User: The target is the Peptidase M15A C-terminal domain-containing protein from Synergistaceae: MADLRRFKCRCCGECRMDPRYLKLFDALEDRWGPLRVTSGYRCQRHNRAVGGVAHSLHTKGLAADVACVKARQPELGEMAKALGFNQVVLYPMRGFVHLGVKT

The starting nanobody, numbered sequentially like the target, is: EVQLVESGGGVVQPGGSLRLSCVASRITEPIEVAAWYRQTPGNQRDWLATIVEGFPPAYADSVKGRFTVSRDNAKNTVYLQMNSLRPEDTALYYCRDALNFYWGQGTLVTVSS

Predicted starting complex, target first:
Amino acid sequence: MADLRRFKCRCCGECRMDPRYLKLFDALEDRWGPLRVTSGYRCQRHNRAVGGVAHSLHTKGLAADVACVKARQPELGEMAKALGFNQVVLYPMRGFVHLGVKT
Amino acid sequence: EVQLVESGGGVVQPGGSLRLSCVASRITEPIEVAAWYRQTPGNQRDWLATIVEGFPPAYADSVKGRFTVSRDNAKNTVYLQMNSLRPEDTALYYCRDALNFYWGQGTLVTVSS
């Protein structure tokens, strides 16, 4: 049920999201409410341009960054972990949460 | 509809180990996302670990390194191996199908000397 357009790479428009990841993301949204995706799939070029590590989960369609105010990030992070997101990083000063699944 | 049954709880001394089982019945396919929680009286259920089909598990910091979640799809069973148990691990332990809102009835673990 996820709107795939919000996950497109901002530089090239490709959207190579892993279907298993999207299922977990849909489950998270069903529980949390709508999430604003600020970064989804990243092609290798875009990933380098934004300073991402070479094997970023974003380049594998296994991560998304979502807007979240500092005060709510701990709750969102715990909910995501309980649903199976095993790489969850809070960025309180930047206002987003990284939601990833390592394989 | 899915039915979850936890077992393997009991009384164990500090430093001991226990293996909990969660058997799923009335299913046509393995549970995709299974999670373990525990609850002490007067408190909310605390998340401990989640295992997702095809992905490595996630753990709460309080149990990382001591607890291991695993699954056996042929038996429709999810396990929680608990090592180095402490008195503060005393709780009612629940298994959950995290995608479909099903809970088991719980199995009691008591860690005391």

Expert: All structures and binding changes here come from a model's predictions for each variant, not from measurement.

User: What does p.Ala58Pro do in the binder's CDR2?

Expert: It is predicted to strengthen binding greatly, and this variant becomes the template for further replacements. Alanine rests against target Asn86, whereas proline spans Gly84, Phe85 and Asn86. Its rigid ring probably fits this stretch more fully. Binder Thr50 also gains a hydrogen bond to the backbone of target Lys81, though binder Glu32 and Val52 lose some packing.

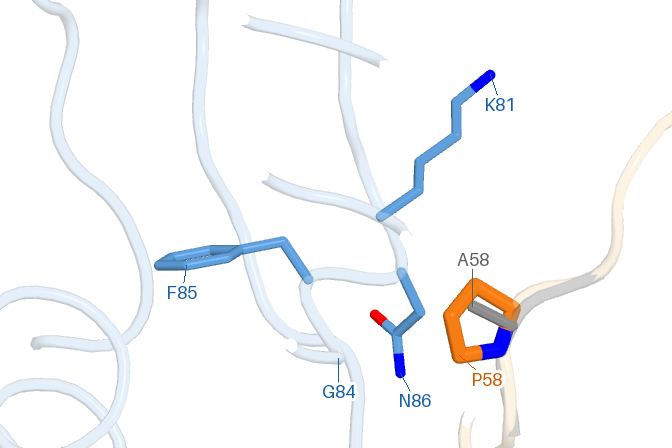
The p.Ala58Pro site, with the old side chain gray, the new one orange, and target Lys81, Gly84, Phe85 and Asn86 blue. Only one of the repeated predictions is pictured each time, with dashes for its possible hydrogen bonds; the discussion ignores those that don't recur across predictions.

User: What about p.Phe55Tyr in CDR2 with p.Leu99Trp in CDR3?

Expert: The pair is predicted to weaken binding sharply, so the template stays. Binder Phe55 lies against target Arg20, Leu24, Val101 and Thr103, and tyrosine loses Leu24. Binder Leu99 only grazes target Ala27 and Arg31, while tryptophan covers Lys23, Leu24 and Ala27 and hydrogen-bonds to the Leu83 backbone. Given those gains, the contacts do not explain the drop well.

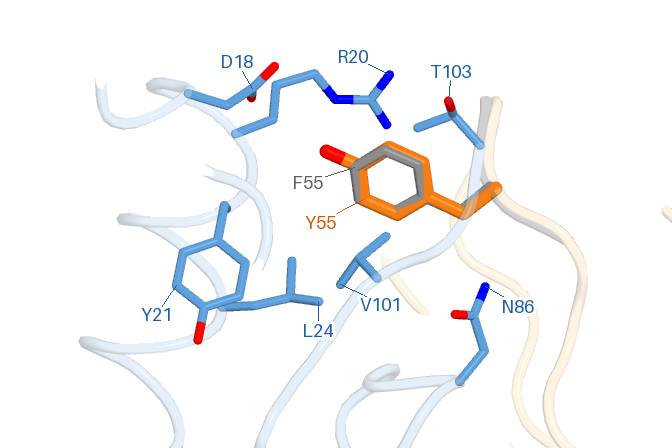
The p.Phe55Tyr site with target Arg20, Leu24, Val101 and Thr103.

User: And p.Val33Trp in CDR1 with p.Leu99Ser?

Expert: Predicted binding weakens greatly, and neither is kept. In the template, binder Val33 sits against target Leu83, but the variant cannot be placed reliably. Tryptophan may be too bulky there, although serine could also be responsible.

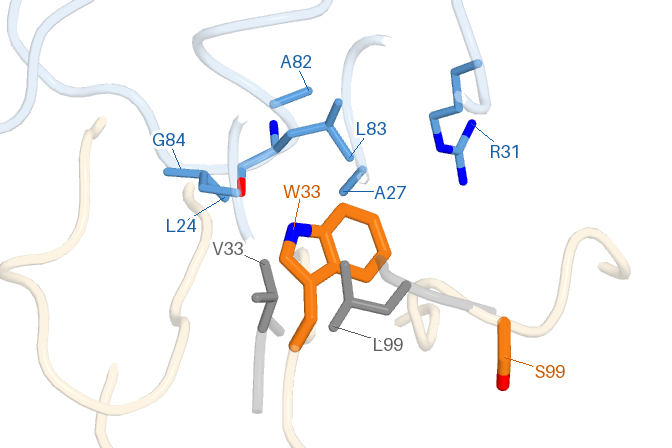
The p.Val33Trp and p.Leu99Ser sites with target Ala27, Arg31 and Leu83.

User: How do p.Leu99Phe and p.Asn100Val fare in CDR3?

Expert: They are predicted to weaken binding substantially and are dropped. Binder Phe99 settles against target Ala27, which leucine only brushed. Binder Val100 skims target Arg31, where asparagine had no steady partner. These small changes leave the loss unexplained.

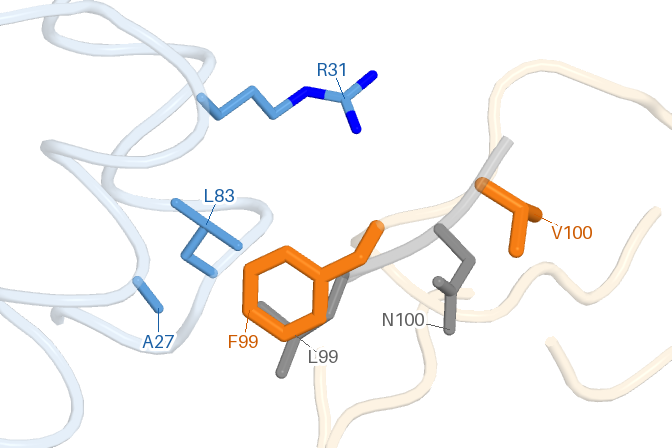
The p.Leu99Phe and p.Asn100Val sites with target Ala27, Arg31 and Leu83, the old binder overlaid on the new pose.

User: What if p.Leu99Phe comes with p.Glu32Asp in CDR1?

Expert: This is predicted to weaken binding, leaving the template unchanged. Binder Asp32 preserves glutamate's salt bridge to target Lys23, and binder Phe99 now leans on target Lys23 and Ala27. The contacts offer no clear cause, but added packing on this helix evidently does not guarantee a gain.

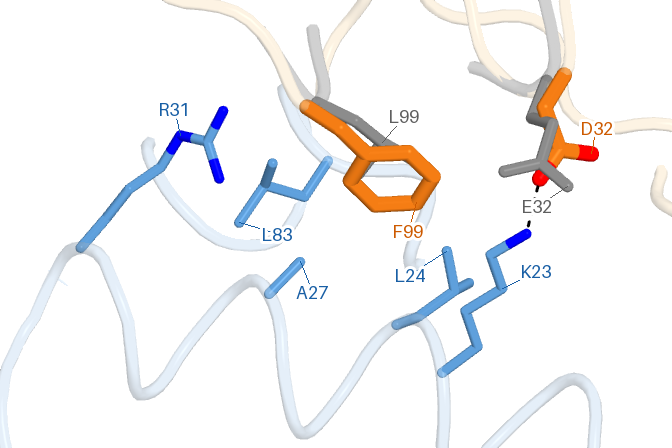
The p.Leu99Phe and p.Glu32Asp sites with target Lys23, Leu24 and Ala27.

User: What happens with p.Phe55Leu and p.Leu99Asn?

Expert: A large weakening of binding is predicted, so both are discarded. No dependable arrangement of the complex emerges. Removing the binder's aromatic ring from target Arg20, Leu24, Val101 and Thr103 is a plausible cost, but it cannot be separated from the asparagine's effect.

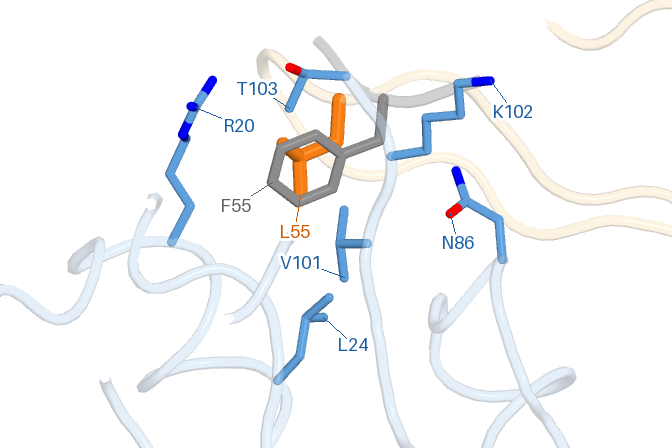
The p.Phe55Leu site with target Arg20, Leu24, Val101 and Thr103.

User: How about p.Pro58Val with p.Leu99Phe?

Expert: The variant is predicted to weaken binding and is set aside. Binder Val58 retains target Gly84 and Asn86 but loses Phe85. Hydrogen bonds from binder Thr50 to target Lys81 and from binder Pro56 to target Asn86 also vanish, although binder Phe99 reaches target Leu24 and Ala27. Proline may help hold CDR2 in a suitable shape.

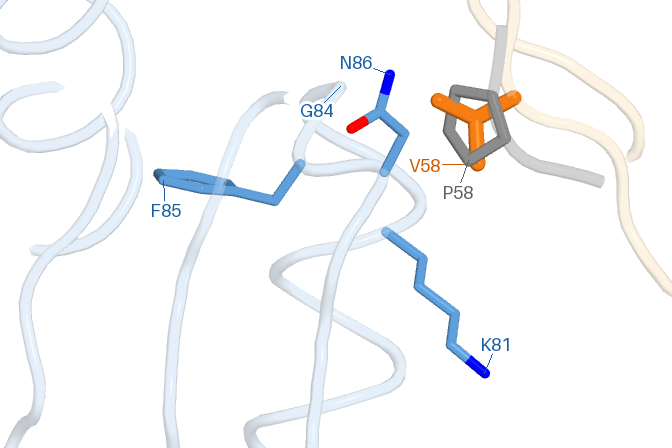
The p.Pro58Val site with target Lys81, Gly84, Phe85 and Asn86.

User: What does p.Thr50Val do alone in CDR2?

Expert: It is predicted to weaken binding severely, so threonine stays. Binder Thr50 hydrogen-bonds to the backbone of target Lys81 and Ala82 and nestles against Ala82, Leu83 and Gly84. With valine, the binder's placement becomes uncertain. Valine is similar in size but has no hydroxyl, which suggests that hydrogen bonding at this helix end matters.

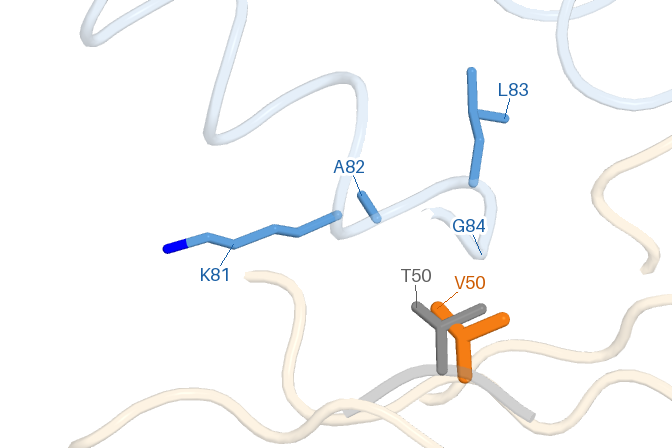
The p.Thr50Val site with target Lys81, Ala82, Leu83 and Gly84.

User: And p.Phe55Tyr together with p.Leu99Arg?

Expert: Binding is predicted to weaken greatly, and the template stands. The modelled complex is too uncertain to read new contacts from. Binder position 99 lies near target Arg31, so arginine might bring charge repulsion, though the tyrosine may contribute too.

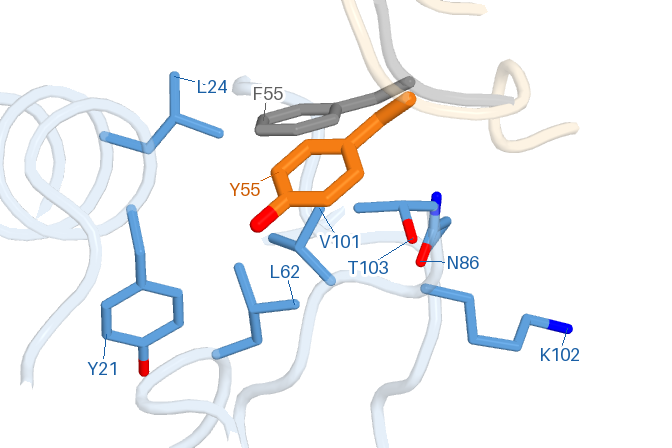
The p.Phe55Tyr site with target Tyr21, Leu24 and Val101, the variant overlaid on the earlier design's pose.

User: What comes of p.Pro56Leu in CDR2 with p.Leu99Trp?

Expert: Together they are predicted to strengthen binding, and both enter the template. Binder Leu56 keeps proline's backbone hydrogen bond to target Asn86 and its packing against Lys102 and Thr103. It adds a backbone-to-backbone bond with target Lys102, plausibly because leucine has the amide hydrogen that proline lacks.

Binder Trp99 replaces a glancing contact with broad coverage of target Lys23, Leu24, Ala27 and Leu83, plus hydrogen bonds to Arg31 and the Leu83 backbone. Binder Thr50 loses its bond to target Lys81. Since the same tryptophan fares poorly alongside p.Phe55Tyr, it cannot take the credit alone.

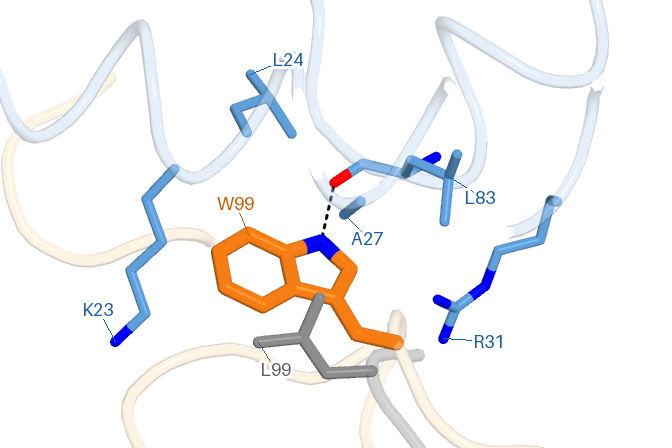
The p.Leu99Trp site with target Lys23, Leu24, Ala27, Arg31 and Leu83.

User: What about p.Glu32Thr and p.Phe55Met?

Expert: Predicted binding weakens, and neither carries forward. Binder Thr32 gives up the salt bridge to target Lys23. Binder Met55 holds target Arg20 and Val101 but loses Leu24 and Thr103, and binder Leu56 also slips off that threonine. The missing charge, the missing ring or both could be responsible.

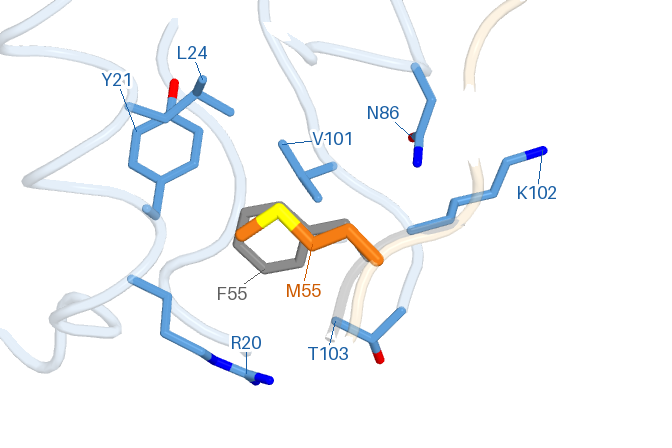
The p.Phe55Met site with target Arg20, Leu24, Val101 and Thr103.

User: How does a variant with p.Phe55Ile, p.Pro58Ser, p.Trp99Gln and p.Asn100Glu compare?

Expert: It is predicted to weaken binding greatly and is rejected. Of the ring's target partners, binder Ile55 keeps only Val101. Binder Ser58 bonds to the backbone of target Lys81 but loses Gly84 and Phe85. Binder Gln99 merely brushes target Lys23, and binder Glu100 finds no steady partner. Losing packing at several sites probably outweighs the new bond.

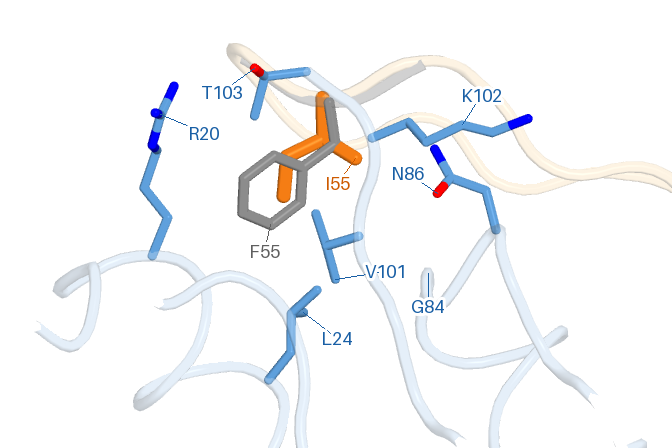
The p.Phe55Ile site with target Arg20, Leu24, Val101 and Thr103.

User: And p.Glu32Gln, p.Phe55Val and p.Leu56Ile, with p.Ala98Glu in CDR3?

Expert: The set is predicted to weaken binding, so the template remains. Binder Ile56 reproduces leucine's contacts, and binder Glu98 gains a salt bridge to target Arg31. However, binder Gln32 loses the bridge to target Lys23, binder Val55 reaches only target Val101, and binder Trp99 loses target Leu24 and its bond to Leu83. The new charge pair apparently cannot compensate.

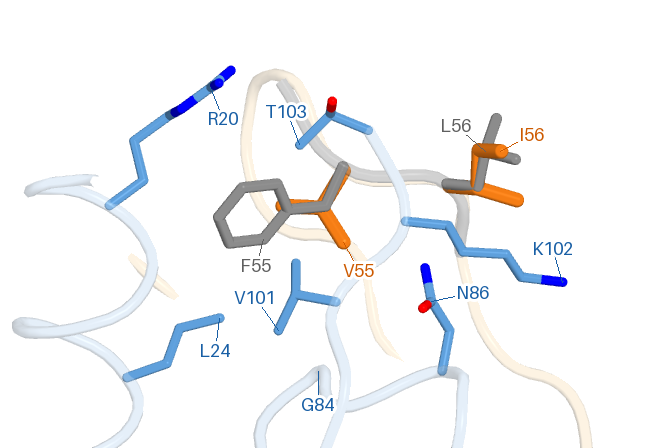
The p.Phe55Val and p.Leu56Ile sites with target Asn86, Val101, Lys102 and Thr103.

User: What do p.Glu29Gly and p.Ala34Met in CDR1 do alongside p.Phe55Tyr and, in CDR3, p.Phe101Ser?

Expert: They are predicted to strengthen binding, and all four join the template. Binder Tyr55 keeps phenylalanine's packing and adds hydrogen bonds to target Asp18 and the Tyr21 backbone. Target Arg20 gains a salt bridge with binder Glu32, packing with binder Val52 and a bond to the backbone of binder Glu53.

Binder positions 29 and 34 have no steady target contact before or after, and binder Ser101 only grazes target Arg31, where phenylalanine packed. The tyrosine hydroxyl is a tempting explanation, but it is not isolated, and the earlier tyrosine variants suggest that any benefit depends on context.

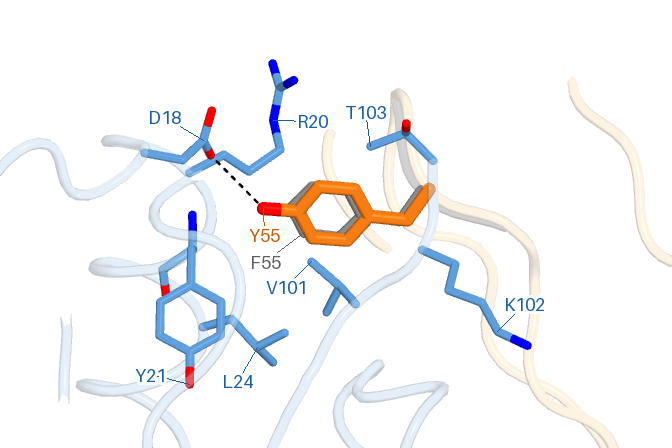
The p.Phe55Tyr site with target Asp18, Arg20, Tyr21 and Leu24.

User: What is the effect of p.Leu56Asn with p.Pro58His?

Expert: The prediction is weaker binding, and both are dropped. Binder Asn56 keeps the backbone hydrogen bonds but loses packing against target Lys102 and Thr103. Binder His58 trades target Gly84 and Phe85 for Lys81, while binder Tyr55 loses target Leu24. Nonpolar side chains seem to contribute here beyond the backbone bonds.

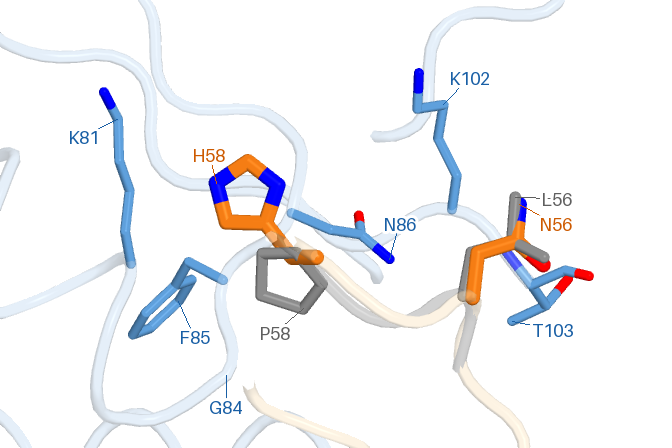
The p.Leu56Asn and p.Pro58His sites with target Lys81, Asn86, Lys102 and Thr103.

User: How about p.Glu32Asp and p.Ala98Gln, with p.Val52Asn and p.Glu53Trp in CDR2?

Expert: This combination is predicted to weaken binding sharply and is not kept. The shorter binder Asp32 reaches target Lys23 but no longer Arg20. Binder Asn52 leaves target Arg20 to bond with the Gly84 backbone, and binder Gln98 exchanges a bond with target Arg31 for one with Ala82. Binder Trp53 lies against target Arg20 and Leu24 without the former backbone bond. Binder Tyr55 also loses its hydrogen bonds and its contact with target Arg20, so disruption around that arginine is a likely cause.

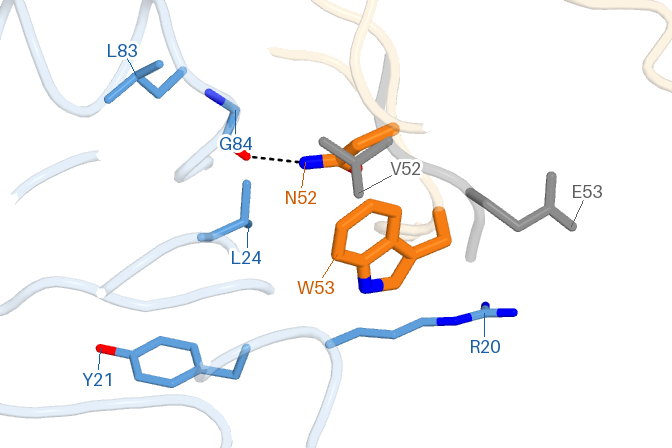
The p.Glu53Trp and p.Val52Asn sites with target Arg20, Leu24 and Gly84.

User: What does p.Val52Gln do by itself?

Expert: It is predicted to weaken binding, so valine stays. Glutamine swaps packing against target Arg20 for a hydrogen bond to the Gly84 backbone. Binder Thr50 and Pro58 gain contacts with target Lys81, but binder Glu53 stops resting on target Arg20 and binder Tyr55 loses target Asp18. A small nonpolar residue may support that network better.

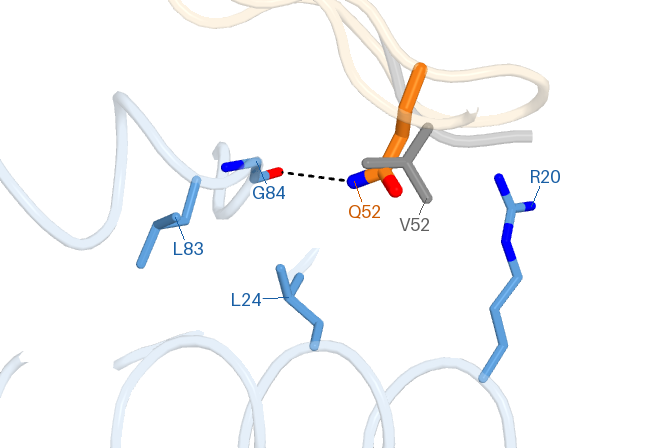
The p.Val52Gln site with target Arg20, Leu24, Leu83 and Gly84.

User: And p.Glu32Met with p.Gly54Asn in CDR2?

Expert: Much weaker binding is predicted, and neither is adopted. Uncharged binder Met32 forfeits the salt bridges to target Arg20 and Lys23, while binder Asn54, like glycine, makes only fleeting contact. Binder Val52 and Glu53 lose packing against target Arg20, and binder Tyr55 loses target Asp18. Lost charge pairing may be the cause, though replacing glycine could also strain the loop.

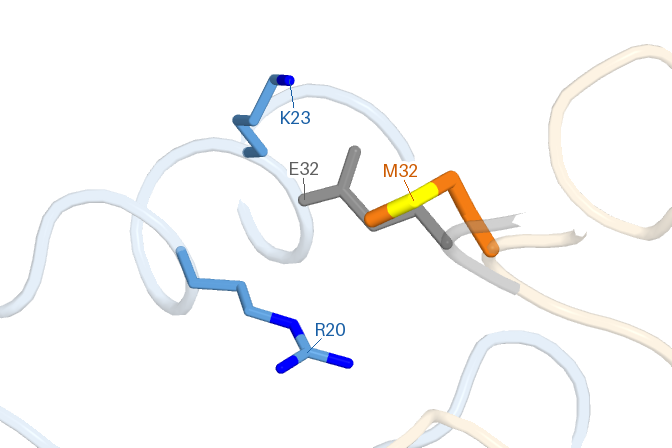
The p.Glu32Met site with target Arg20 and Lys23.

User: Which design is best overall?

Expert: It is the current template, predicted to bind far more strongly than the starting nanobody. It carries p.Glu29Gly, p.Ala34Met, p.Phe55Tyr, p.Pro56Leu, p.Ala58Pro, p.Leu99Trp and p.Phe101Ser.

Its sequence is: EVQLVESGGGVVQPGGSLRLSCVASRITGPIEVMAWYRQTPGNQRDWLATIVEGYLPPYADSVKGRFTVSRDNAKNTVYLQMNSLRPEDTALYYCRDAWNSYWGQGTLVTVSS

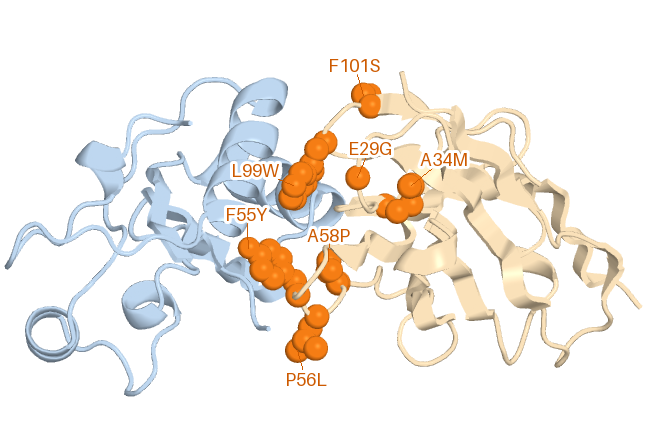
The whole final complex, with the target pale blue, the binder pale orange and side chains that differ from the start as orange spheres.

User: What does this target want from a binder?

Expert: The predictions most clearly favor proline at binder position 58, against target Gly84 to Asn86, and threonine at binder 50, offering a hydroxyl to the backbone of target Ala82. They also favor a small nonpolar valine at binder 52, beside target Arg20. Single replacements support each of these.

Combined replacements point to glutamate at binder 32 for target Arg20 and Lys23, and an aromatic ring at binder 55, with tyrosine favored when it can reach target Asp18 and Tyr21. They also favor leucine at binder 56, pairing its backbone with target Lys102, together with tryptophan at binder 99 across target Lys23, Leu24, Ala27 and Leu83.

The predictions argue against removing the binder's hydroxyl at 50, charge at 32 or ring at 55, and against polar replacements at 52, 56 and 58. An extra hydrogen bond or salt bridge is not expected to help when it comes at the cost of established packing.